# Varying an antibody against a NifU-like protein

This site on a NifU-like protein posed a mixed chemical problem: hydrophobic side chains lay among charges of both signs and loops with exposed backbone. An antibody Fv had to cover the greasy surface while accommodating the polar groups beside it. Every structure and outcome here reflects a computer prediction rather than a laboratory measurement.

Target: MQYTEKVMEHFMNPHNVGVIENPSGYGKVGNPSCGDIMEIFIKVEDNIITDVKFRTFGCASAIASSSVSTELIMGKTVDEALALTNKKVVEALGGLPPVKMHCSVLAEEAIKLAIEDYLSKKDKKEEK

Starting Fv: VH: QVQLQQWGAGLLKPSETLSLTCAVYGGSISDYLWSWIRQPPGKGLEWIGEILDDGYTNYNPSLKSRVTMSVDTSKNQFSLKVSSVTAADTAVYFCARTADFIGGPDVWGKGTTVTVSS VL: QSVLTQPPSASGTPGQRVSISCSGSSSNLGSSDVWWYQQLPGTAPKLLIFQDSFRPSGVPDRFSGSKSGTSASLAISGLRSEDEADYYCAAYDSSLRARVFGTGTKVTVL

Predicted structure:
Amino acid sequence: MQYTEKVMEHFMNPHNVGVIENPSGYGKVGNPSCGDIMEIFIKVEDNIITDVKFRTFGCASAIASSSVSTELIMGKTVDEALALTNKKVVEALGGLPPVKMHCSVLAEEAIKLAIEDYLSKKDKKEEK
Amino acid sequence: QVQLQQWGAGLLKPSETLSLTCAVYGGSISDYLWSWIRQPPGKGLEWIGEILDDGYTNYNPSLKSRVTMSVDTSKNQFSLKVSSVTAADTAVYFCARTADFIGGPDVWGKGTTVTVSS
Amino acid sequence: QSVLTQPPSASGTPGQRVSISCSGSSSNLGSSDVWWYQQLPGTAPKLLIFQDSFRPSGVPDRFSGSKSGTSASLAISGLRSEDEADYYCAAYDSSLRARVFGTGTKVTVL
């Protein structure tokens, strides 16, 4: 498998590995076609993502996609993070092998689900 | 480090339900993906399925109609049930952990021999 | 019925190098990483190689793995009598939506 230097860096030294207890938002994506399970945890304060953690059971490219995606959204507004695309994930990794492109889509989806979970919880807390 | 201890009934009659339990020591069941794998006598390894503590499961499609896995977070244990057993279910059954960085089973129980009589 | 095929046996004398192949398809080794397991007689499998070529802590560097296309290989250099065991490759298969193990290879040290 021919991975870029960026993919290998993120696989061998992944950033933001772990979980957040009582996160502001949580997203989990599994694809039965690929077997990967990707989980994203976010903490949001004043519309800014202040902490991000991930846990991914999968191949090297799935771990690298999770790792780089957490860096891309750290410190961003909720709206900026929602705008993250799989193309930006692939660009940040310097490319992915064609058979592994779905890993960047899973990362995008997991982040969207985490933010949607946050927004749903925020709306319920603000009921009057 | 993480250690797995497993138990369950070792001798069954056809049509009975196989029930096995795996206890997790040295780690939290919430941190890992958990699997069952079996090995018929003199044969290779067959993956049965995997589970997370939040209810996610994936089962081998050849067994899916008869398999149920569950997690008991309060006891730090997970379990396997296989219904309607036949002689073809005679095997050593292993529980296993998958750590996220590894991406596949990396810590295994010692195995439980299950024999289904003819 | 096995989707990952291995030779049934391989042998060598102490100090030699033994290679074990694992043949698959585009739905498994063509897209999935490969894992390798050692099973000593009467014991549970032990992980030797994960994600094609990485060794977990405690696995000596005389075990090495590689994958190219739809084939993978495990090499044991400096063969020792304690390496006599069964060896299995494993991968995810997207057509079956399941993890699959290879047919297994018995390594004999002569």
């Amino acid at each position: 498998m021919q991975y870029t230097e960026k993919v290998m860096e993120h696989f061998m030294n992944p950033h933001n590995v772990g979980v957040i207890e009582n996160p502001s938002g949580y997203g989990k994506v599994g694809n039965p076609s690929c077997g990967d399970i990707m989980e994203i945890f976010i903490k949001v304060e004043d519309n800014i993502i202040t902490d991000v953690k991930f846990r991914t059971f999968g191949c090297a490219s799935a771990i690298a996609s999770s790792s780089v995606s957490t860096e891309l959204i750290m410190g961003k507004t909720v709206d900026e993070a929602l705008a993250l695309t799989n193309k930006k994930v692939v660009e940040a990794l310097g490319g992915l092998p064609p058979v592994k492109m779905h890993c960047s889509v899973l990362a995008e989806e997991a982040i969207k689900l985490a933010i949607e979970d946050y927004l749903s919880k925020k709306d319920k807390k603000e009921e009057k | 480090q993480v250690q797995l201890q497993q138990w369950g009934a070792g001798l069954l009659k056809p049509s009975e339900t196989l029930s096995l339990t795996c206890a997790v020591y040295g780690g939290s069941i919430s941190d890992y993906l958990w699997s069952w794998i079996r090995q018929p006598p003199g044969k290779g390894l067959e993956w049965i399925g995997e589970i997370l503590d939040d209810g996610y499961t994936n089962y081998n499609p050849s067994l899916k109609s008869r398999v149920t896995m569950s997690v008991d977070t309060s006891k730090n244990q997970f379990s396997l049930k296989v219904s309607s057993v036949t002689a073809a279910d005679t095997a050593v059954y292993f529980c296993a952990r998958t750590a996220d960085f590894i991406g596949g089973p990396d810590v295994w129980g010692k195995g439980t021999t299950v024999t289904v009589s003819s | 019925q096995s989707v990952l095929t291995q030779p049934p046996s391989a042998s060598g004398t102490p100090g030699q190098r033994v290679s074990i192949s694992c043949s698959g398809s585009s739905s498994n080794l063509g897209s999935s990483d490969v894992w390798w397991y050692q099973q000593l007689p009467g014991t549970a499998p032990k992980l030797l190689i994960f994600q094609d070529s990485f060794r977990p802590s405690g696995v000596p560097d005389r075990f090495s793995g590689s994958k190219s296309g739809t084939s993978a290989s495990l090499a044991i250099s400096g063969l020792r009598s304690e390496d006599e065991a069964d060896y299995y490759c494993a991968a995810y298969d997207s057509s079956l939506r399941a993890r699959v193990f290879g047919t297994g290879t018995k390594v004999t040290v002569l």

Numbering is sequential along each chain, with no antibody scheme applied. Each design made one replacement in the running best, initially the starting Fv, and was compared with it. Only improvements were carried forward.

## Light-chain Tyr92Ser

In CDR-L3, Tyr92 hydrogen-bonded to the backbone of target Pro32 and lay against Ser33, Cys34 and Gly35 in the same loop. Predicted affinity for Tyr92Ser was compromised. No reliable pose emerged, perhaps because serine was too small to cover the loop.

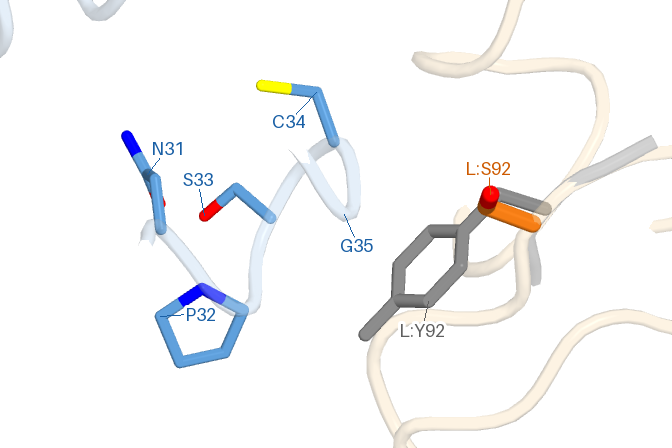
Light-chain Tyr92Ser, with the old side chain gray, the new one orange and target Asn31 through Gly35 blue. Here and below, any dashes link polar atoms that lie close in one sampled model; the text goes by what most predictions agree on, which may be fewer bonds.

## Heavy-chain Asp54Glu

Asp54 of CDR-H2 formed a salt bridge with target Lys28, close to the like charge of target Glu39. Upon Asp54Glu, the complex was predicted to form far less readily. Its geometry was uncertain, but the longer side chain may have misplaced the charge between these neighbours.

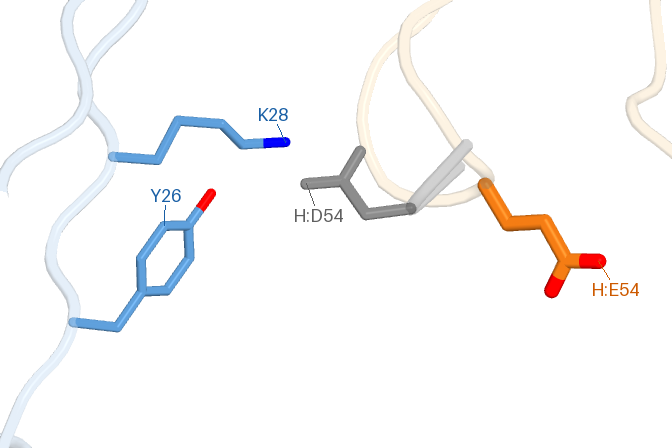
Heavy-chain Asp54Glu, laid onto the earlier pose beside target Tyr26 and Lys28.

## Light-chain Ser32Trp

Ser32 of CDR-L1 only grazed target Lys100. Following Ser32Trp, predicted binding was reduced. The antibody could not be placed with confidence; possibly the indole needed more room than was available.

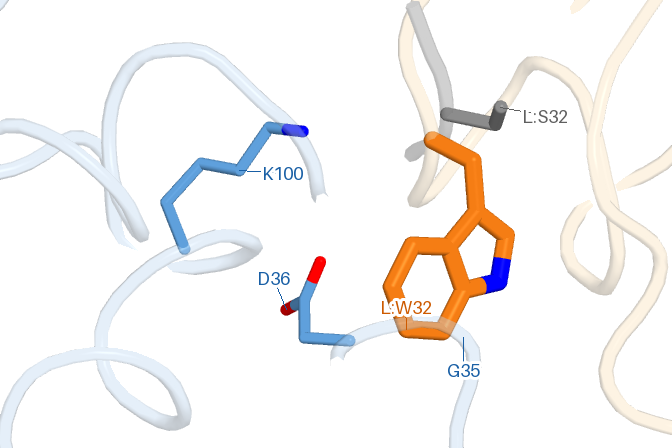
Light-chain Ser32Trp with target Gly35, Asp36 and Lys100.

## Light-chain Gln51Leu

In CDR-L2, Gln51 rested against target Phe11 and Cys59 and hydrogen-bonded to the backbone of target Gly58. When Gln51Leu was introduced, the modelled complex was much weaker. No dependable pose resulted, but a purely hydrocarbon side chain probably suited the nearby polar backbone poorly.

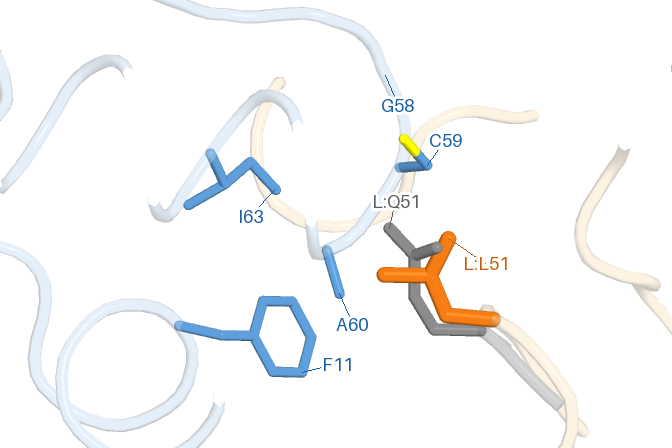
Light-chain Gln51Leu among target Phe11, Gly58, Cys59 and Ala60.

## Heavy-chain Leu33Phe

Leu33 of CDR-H1 sat on the hydrophobic strand residues Ile37 and Phe57 of the target. Following Leu33Phe, the complex was computed to be far less stable. Its arrangement was unresolved. Since both side chains are hydrophobic, size or shape was the likely difficulty.

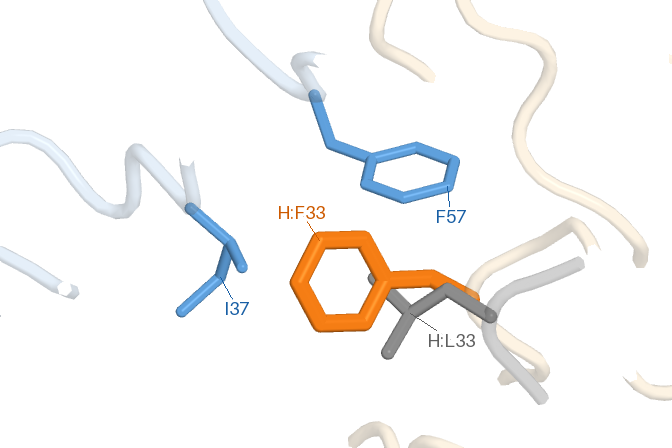
Heavy-chain Leu33Phe beside target Ile37 and Phe57.

## Light-chain Gly30Asn

Gly30 of CDR-L1 made glancing contact with target Val99. Predicted affinity for Gly30Asn was essentially unaltered. Asparagine brushed target Met1 and Val99, and light-chain Tyr92 gained packing against target Pro32. These additions apparently mattered little, and glycine stayed.

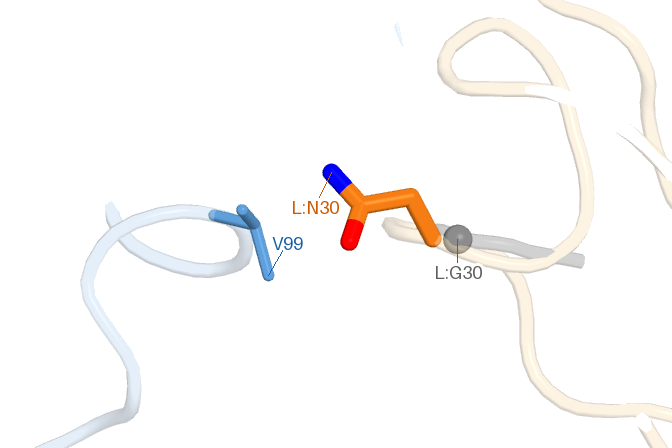
Light-chain Gly30Asn near target Val99.

## Heavy-chain Ala99Asn

In CDR-H3, Ala99 scarcely reached target Phe57. Upon Ala99Asn, the complex was predicted to form far more readily, and this design became the running best. Asparagine touched Phe57 just as lightly, so its contacts did not explain the gain. The amide may have helped shape the antibody loop.

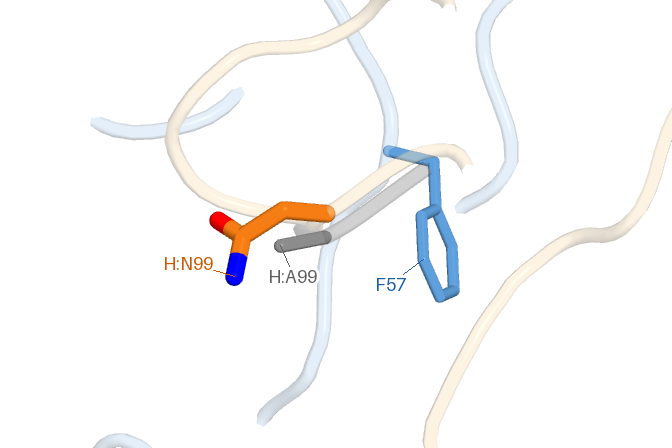
Heavy-chain Ala99Asn near target Phe57.

## Heavy-chain Thr98Ser

The adjacent CDR-H3 residue, Thr98, also skimmed target Phe57. Following Thr98Ser, computed binding was sharply reduced, with no trustworthy pose. So faint a contact could hardly account for this; threonine's branched side chain may have supported the loop from within.

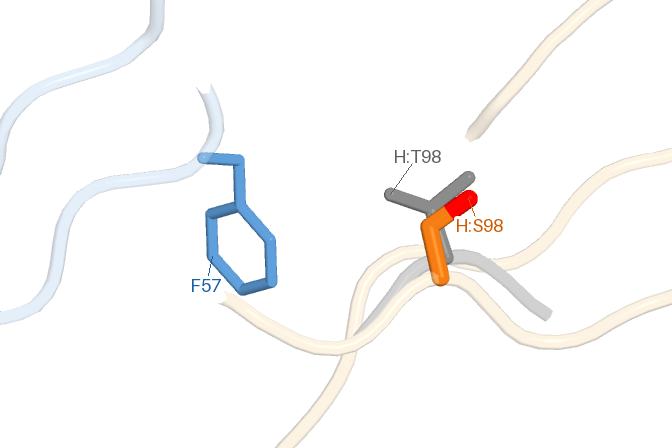
Heavy-chain Thr98Ser near target Phe57.

## Heavy-chain Asn99Phe

Asn99 of CDR-H3 made only marginal contact with target Phe57. When Asn99Phe was introduced, the predicted complex was much weaker. Its contacts could not be assigned, but a bulky ring may have crowded a position that accommodated alanine and asparagine.

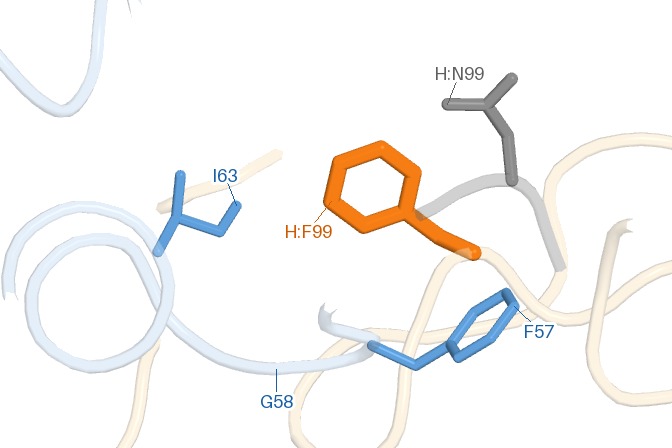
Heavy-chain Asn99Phe, laid onto the earlier pose with target Phe57, Gly58 and Ile63.

## Light-chain Asp33Ile

In the running best, Asp33 of CDR-L1 paired with target Lys100 in a salt bridge, touched target Cys59 and hydrogen-bonded to the backbone of target Ala60. Following Asp33Ile, the modelled complex was far less stable. No clear pose emerged, plausibly because isoleucine could supply neither the charge nor the hydrogen bond.

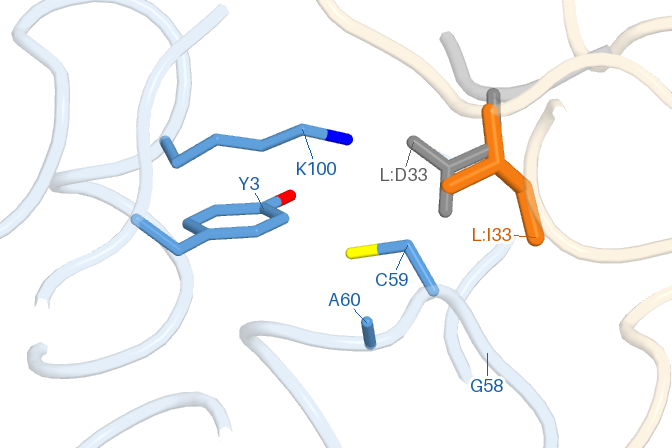
Light-chain Asp33Ile, laid onto the earlier pose with target Cys59, Ala60 and Lys100.

## Light-chain Tyr92Trp

Tyr92 of CDR-L3 now covered target Pro32 through Gly35, still hydrogen-bonded to the Pro32 backbone. Predicted affinity for Tyr92Trp was improved, and the replacement was carried forward. Tryptophan kept that bond and lay against target Pro32, Cys34 and Gly35, while heavy-chain Tyr56 gained contact with target Lys28. The broader ring may have fitted the loop better while still donating a hydrogen bond.

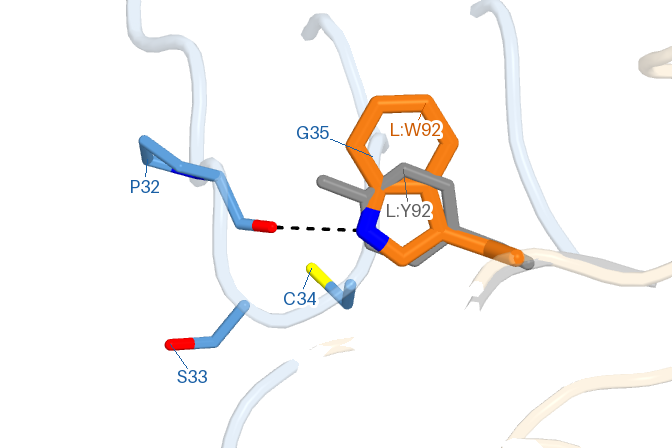
Light-chain Tyr92Trp with target Pro32 through Gly35.

## Light-chain Gln51Leu in the updated background

Gln51 of CDR-L2 now hydrogen-bonded to the target backbone at both Gly58 and Ala60, while touching target Phe11 and Cys59. Upon Gln51Leu, the complex was expected to form far less readily. Leucine retained only Phe11. Light-chain Asp33 also lost its bond to target Ala60, and light-chain Phe54 its contact with target Met8, suggesting that a poor match here unsettled the surrounding interface.

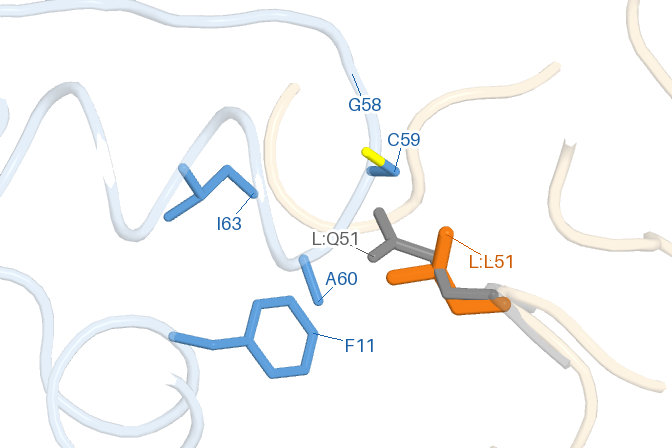
Light-chain Gln51Leu with target Phe11, Gly58, Cys59 and Ala60.

## Light-chain Trp92Asn

Trp92 of CDR-L3 lay across target Pro32, Cys34 and Gly35 and bonded to the Pro32 backbone. Following Trp92Asn, predicted binding was greatly reduced, leaving the pose uncertain. Together with serine's result, this suggested that hydrogen-bonding ability was insufficient without a broad ring.

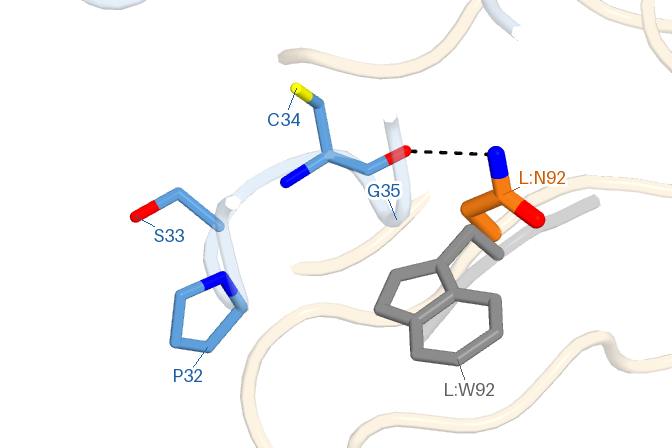
Light-chain Trp92Asn with target Pro32 through Gly35.

## Light-chain Gln51His

Gln51 of CDR-L2 still contacted target Phe11 and Cys59 and bonded to the target backbone at Gly58 and Ala60. When Gln51His was introduced, the modelled complex was tighter, giving a new running best. Histidine nestled against target Phe11, Cys59 and Ala60 without glutamine's hydrogen bonds, so those were apparently dispensable. Its flat, polar ring may have packed well while suiting the backbone better than leucine.

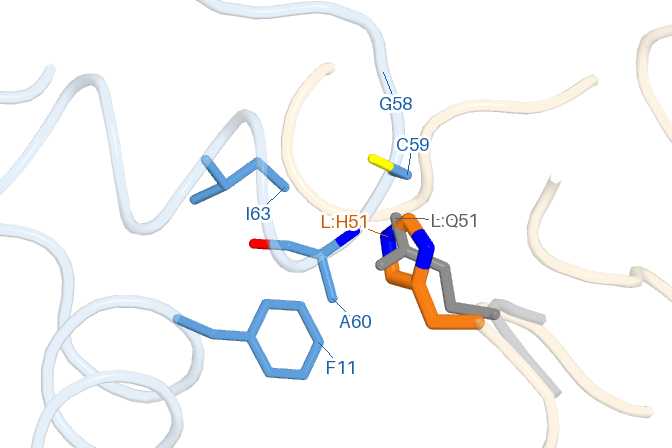
Light-chain Gln51His among target Phe11, Gly58, Cys59 and Ala60.

## Light-chain Ser31Glu

Ser31 of CDR-L1 hydrogen-bonded through its own backbone to target Lys100. Following Ser31Glu, the predicted complex was about equally stable, and serine stayed. Glutamate kept the same bond, which presumably depended little on the side chain, and added no salt bridge.

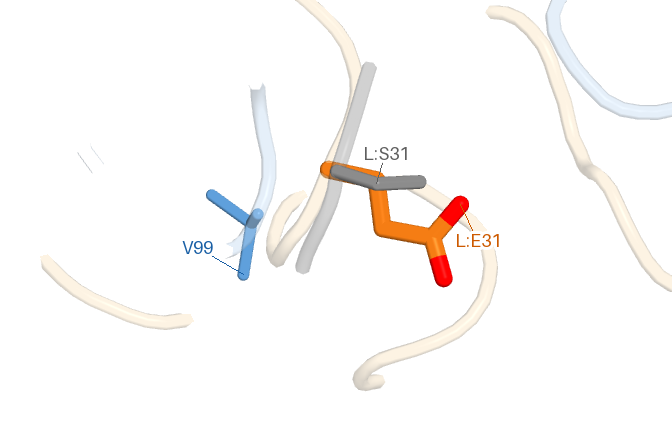
Light-chain Ser31Glu near target Val99.

## Light-chain Gly30Tyr

Gly30 of CDR-L1 remained just within reach of target Val99. Predicted affinity for Gly30Tyr was about unaltered, so glycine was retained. Tyrosine did settle against Val99, but the contact was perhaps too peripheral to matter.

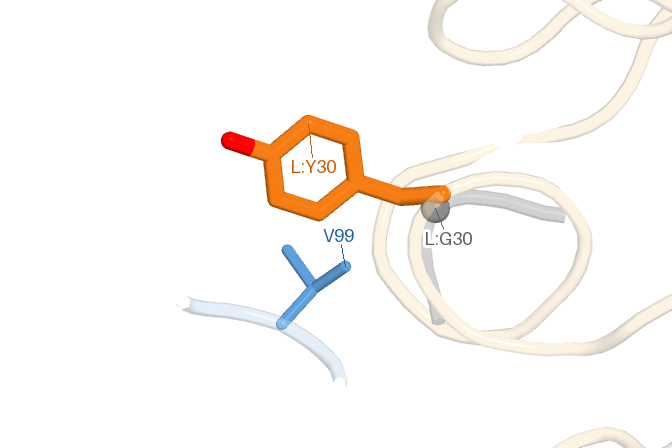
Light-chain Gly30Tyr near target Val99.

## Heavy-chain Asp100Tyr

Asp100 of CDR-H3 leaned on target Arg55 and Phe57. Upon Asp100Tyr, the complex was predicted to form less readily. Tyrosine kept Phe57 but exchanged Arg55 for target Val17. A small acidic side chain probably suited the positively charged arginine better.

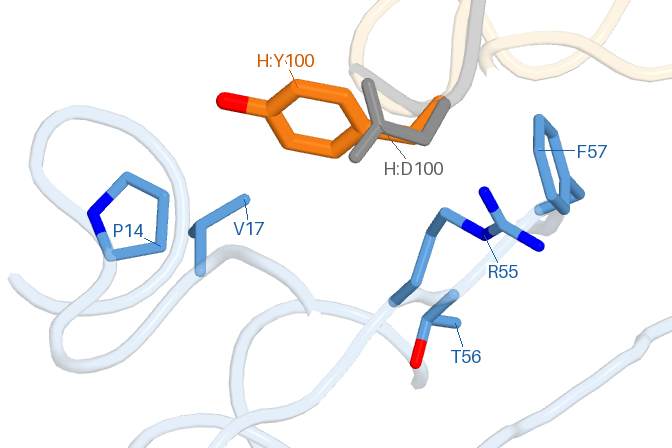
Heavy-chain Asp100Tyr with target Val17, Arg55 and Phe57.

## Heavy-chain Ala99Asn with light-chain Gln51His and Tyr92Trp

The overall best design carried these three replacements. It was predicted to bind far better than the starting Fv, with a confidently modelled interface.

Final Fv: VH: QVQLQQWGAGLLKPSETLSLTCAVYGGSISDYLWSWIRQPPGKGLEWIGEILDDGYTNYNPSLKSRVTMSVDTSKNQFSLKVSSVTAADTAVYFCARTNDFIGGPDVWGKGTTVTVSS VL: QSVLTQPPSASGTPGQRVSISCSGSSSNLGSSDVWWYQQLPGTAPKLLIFHDSFRPSGVPDRFSGSKSGTSASLAISGLRSEDEADYYCAAWDSSLRARVFGTGTKVTVL

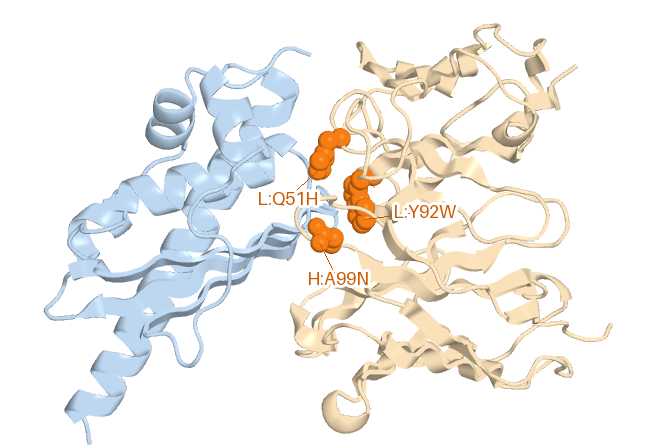
The whole final complex, with the target pale blue, the antibody pale orange and the replaced side chains as orange spheres.

On the light chain, the predictions favored a large aromatic hydrogen-bond donor at position 92, preferably tryptophan, over the target loop from Pro32 to Gly35. At position 51 they favored a polar side chain able to pack, with histidine best against target Phe11, Cys59 and Ala60. Light-chain Asp33 supplied the charge facing target Lys100. Light-chain Phe54 covered target Met8, Phe11 and Met12, although it was never varied.

On the heavy chain, they favored Leu33 against target Ile37 and Phe57, the short acid Asp54 opposite target Lys28, and Asp100 beside target Arg55. Heavy-chain Thr98 and Asn99 mattered greatly despite minimal contact, possibly through loop shape.

The predictions argued against bulky rings at heavy-chain positions 33, 99 and 100 or light-chain position 32, aliphatic replacements at light-chain positions 33 and 51, and small side chains at light-chain position 92. Even conservative replacements at heavy-chain positions 54 and 98 were costly, whereas light-chain positions 30 and 31 tolerated those tried without predicted benefit.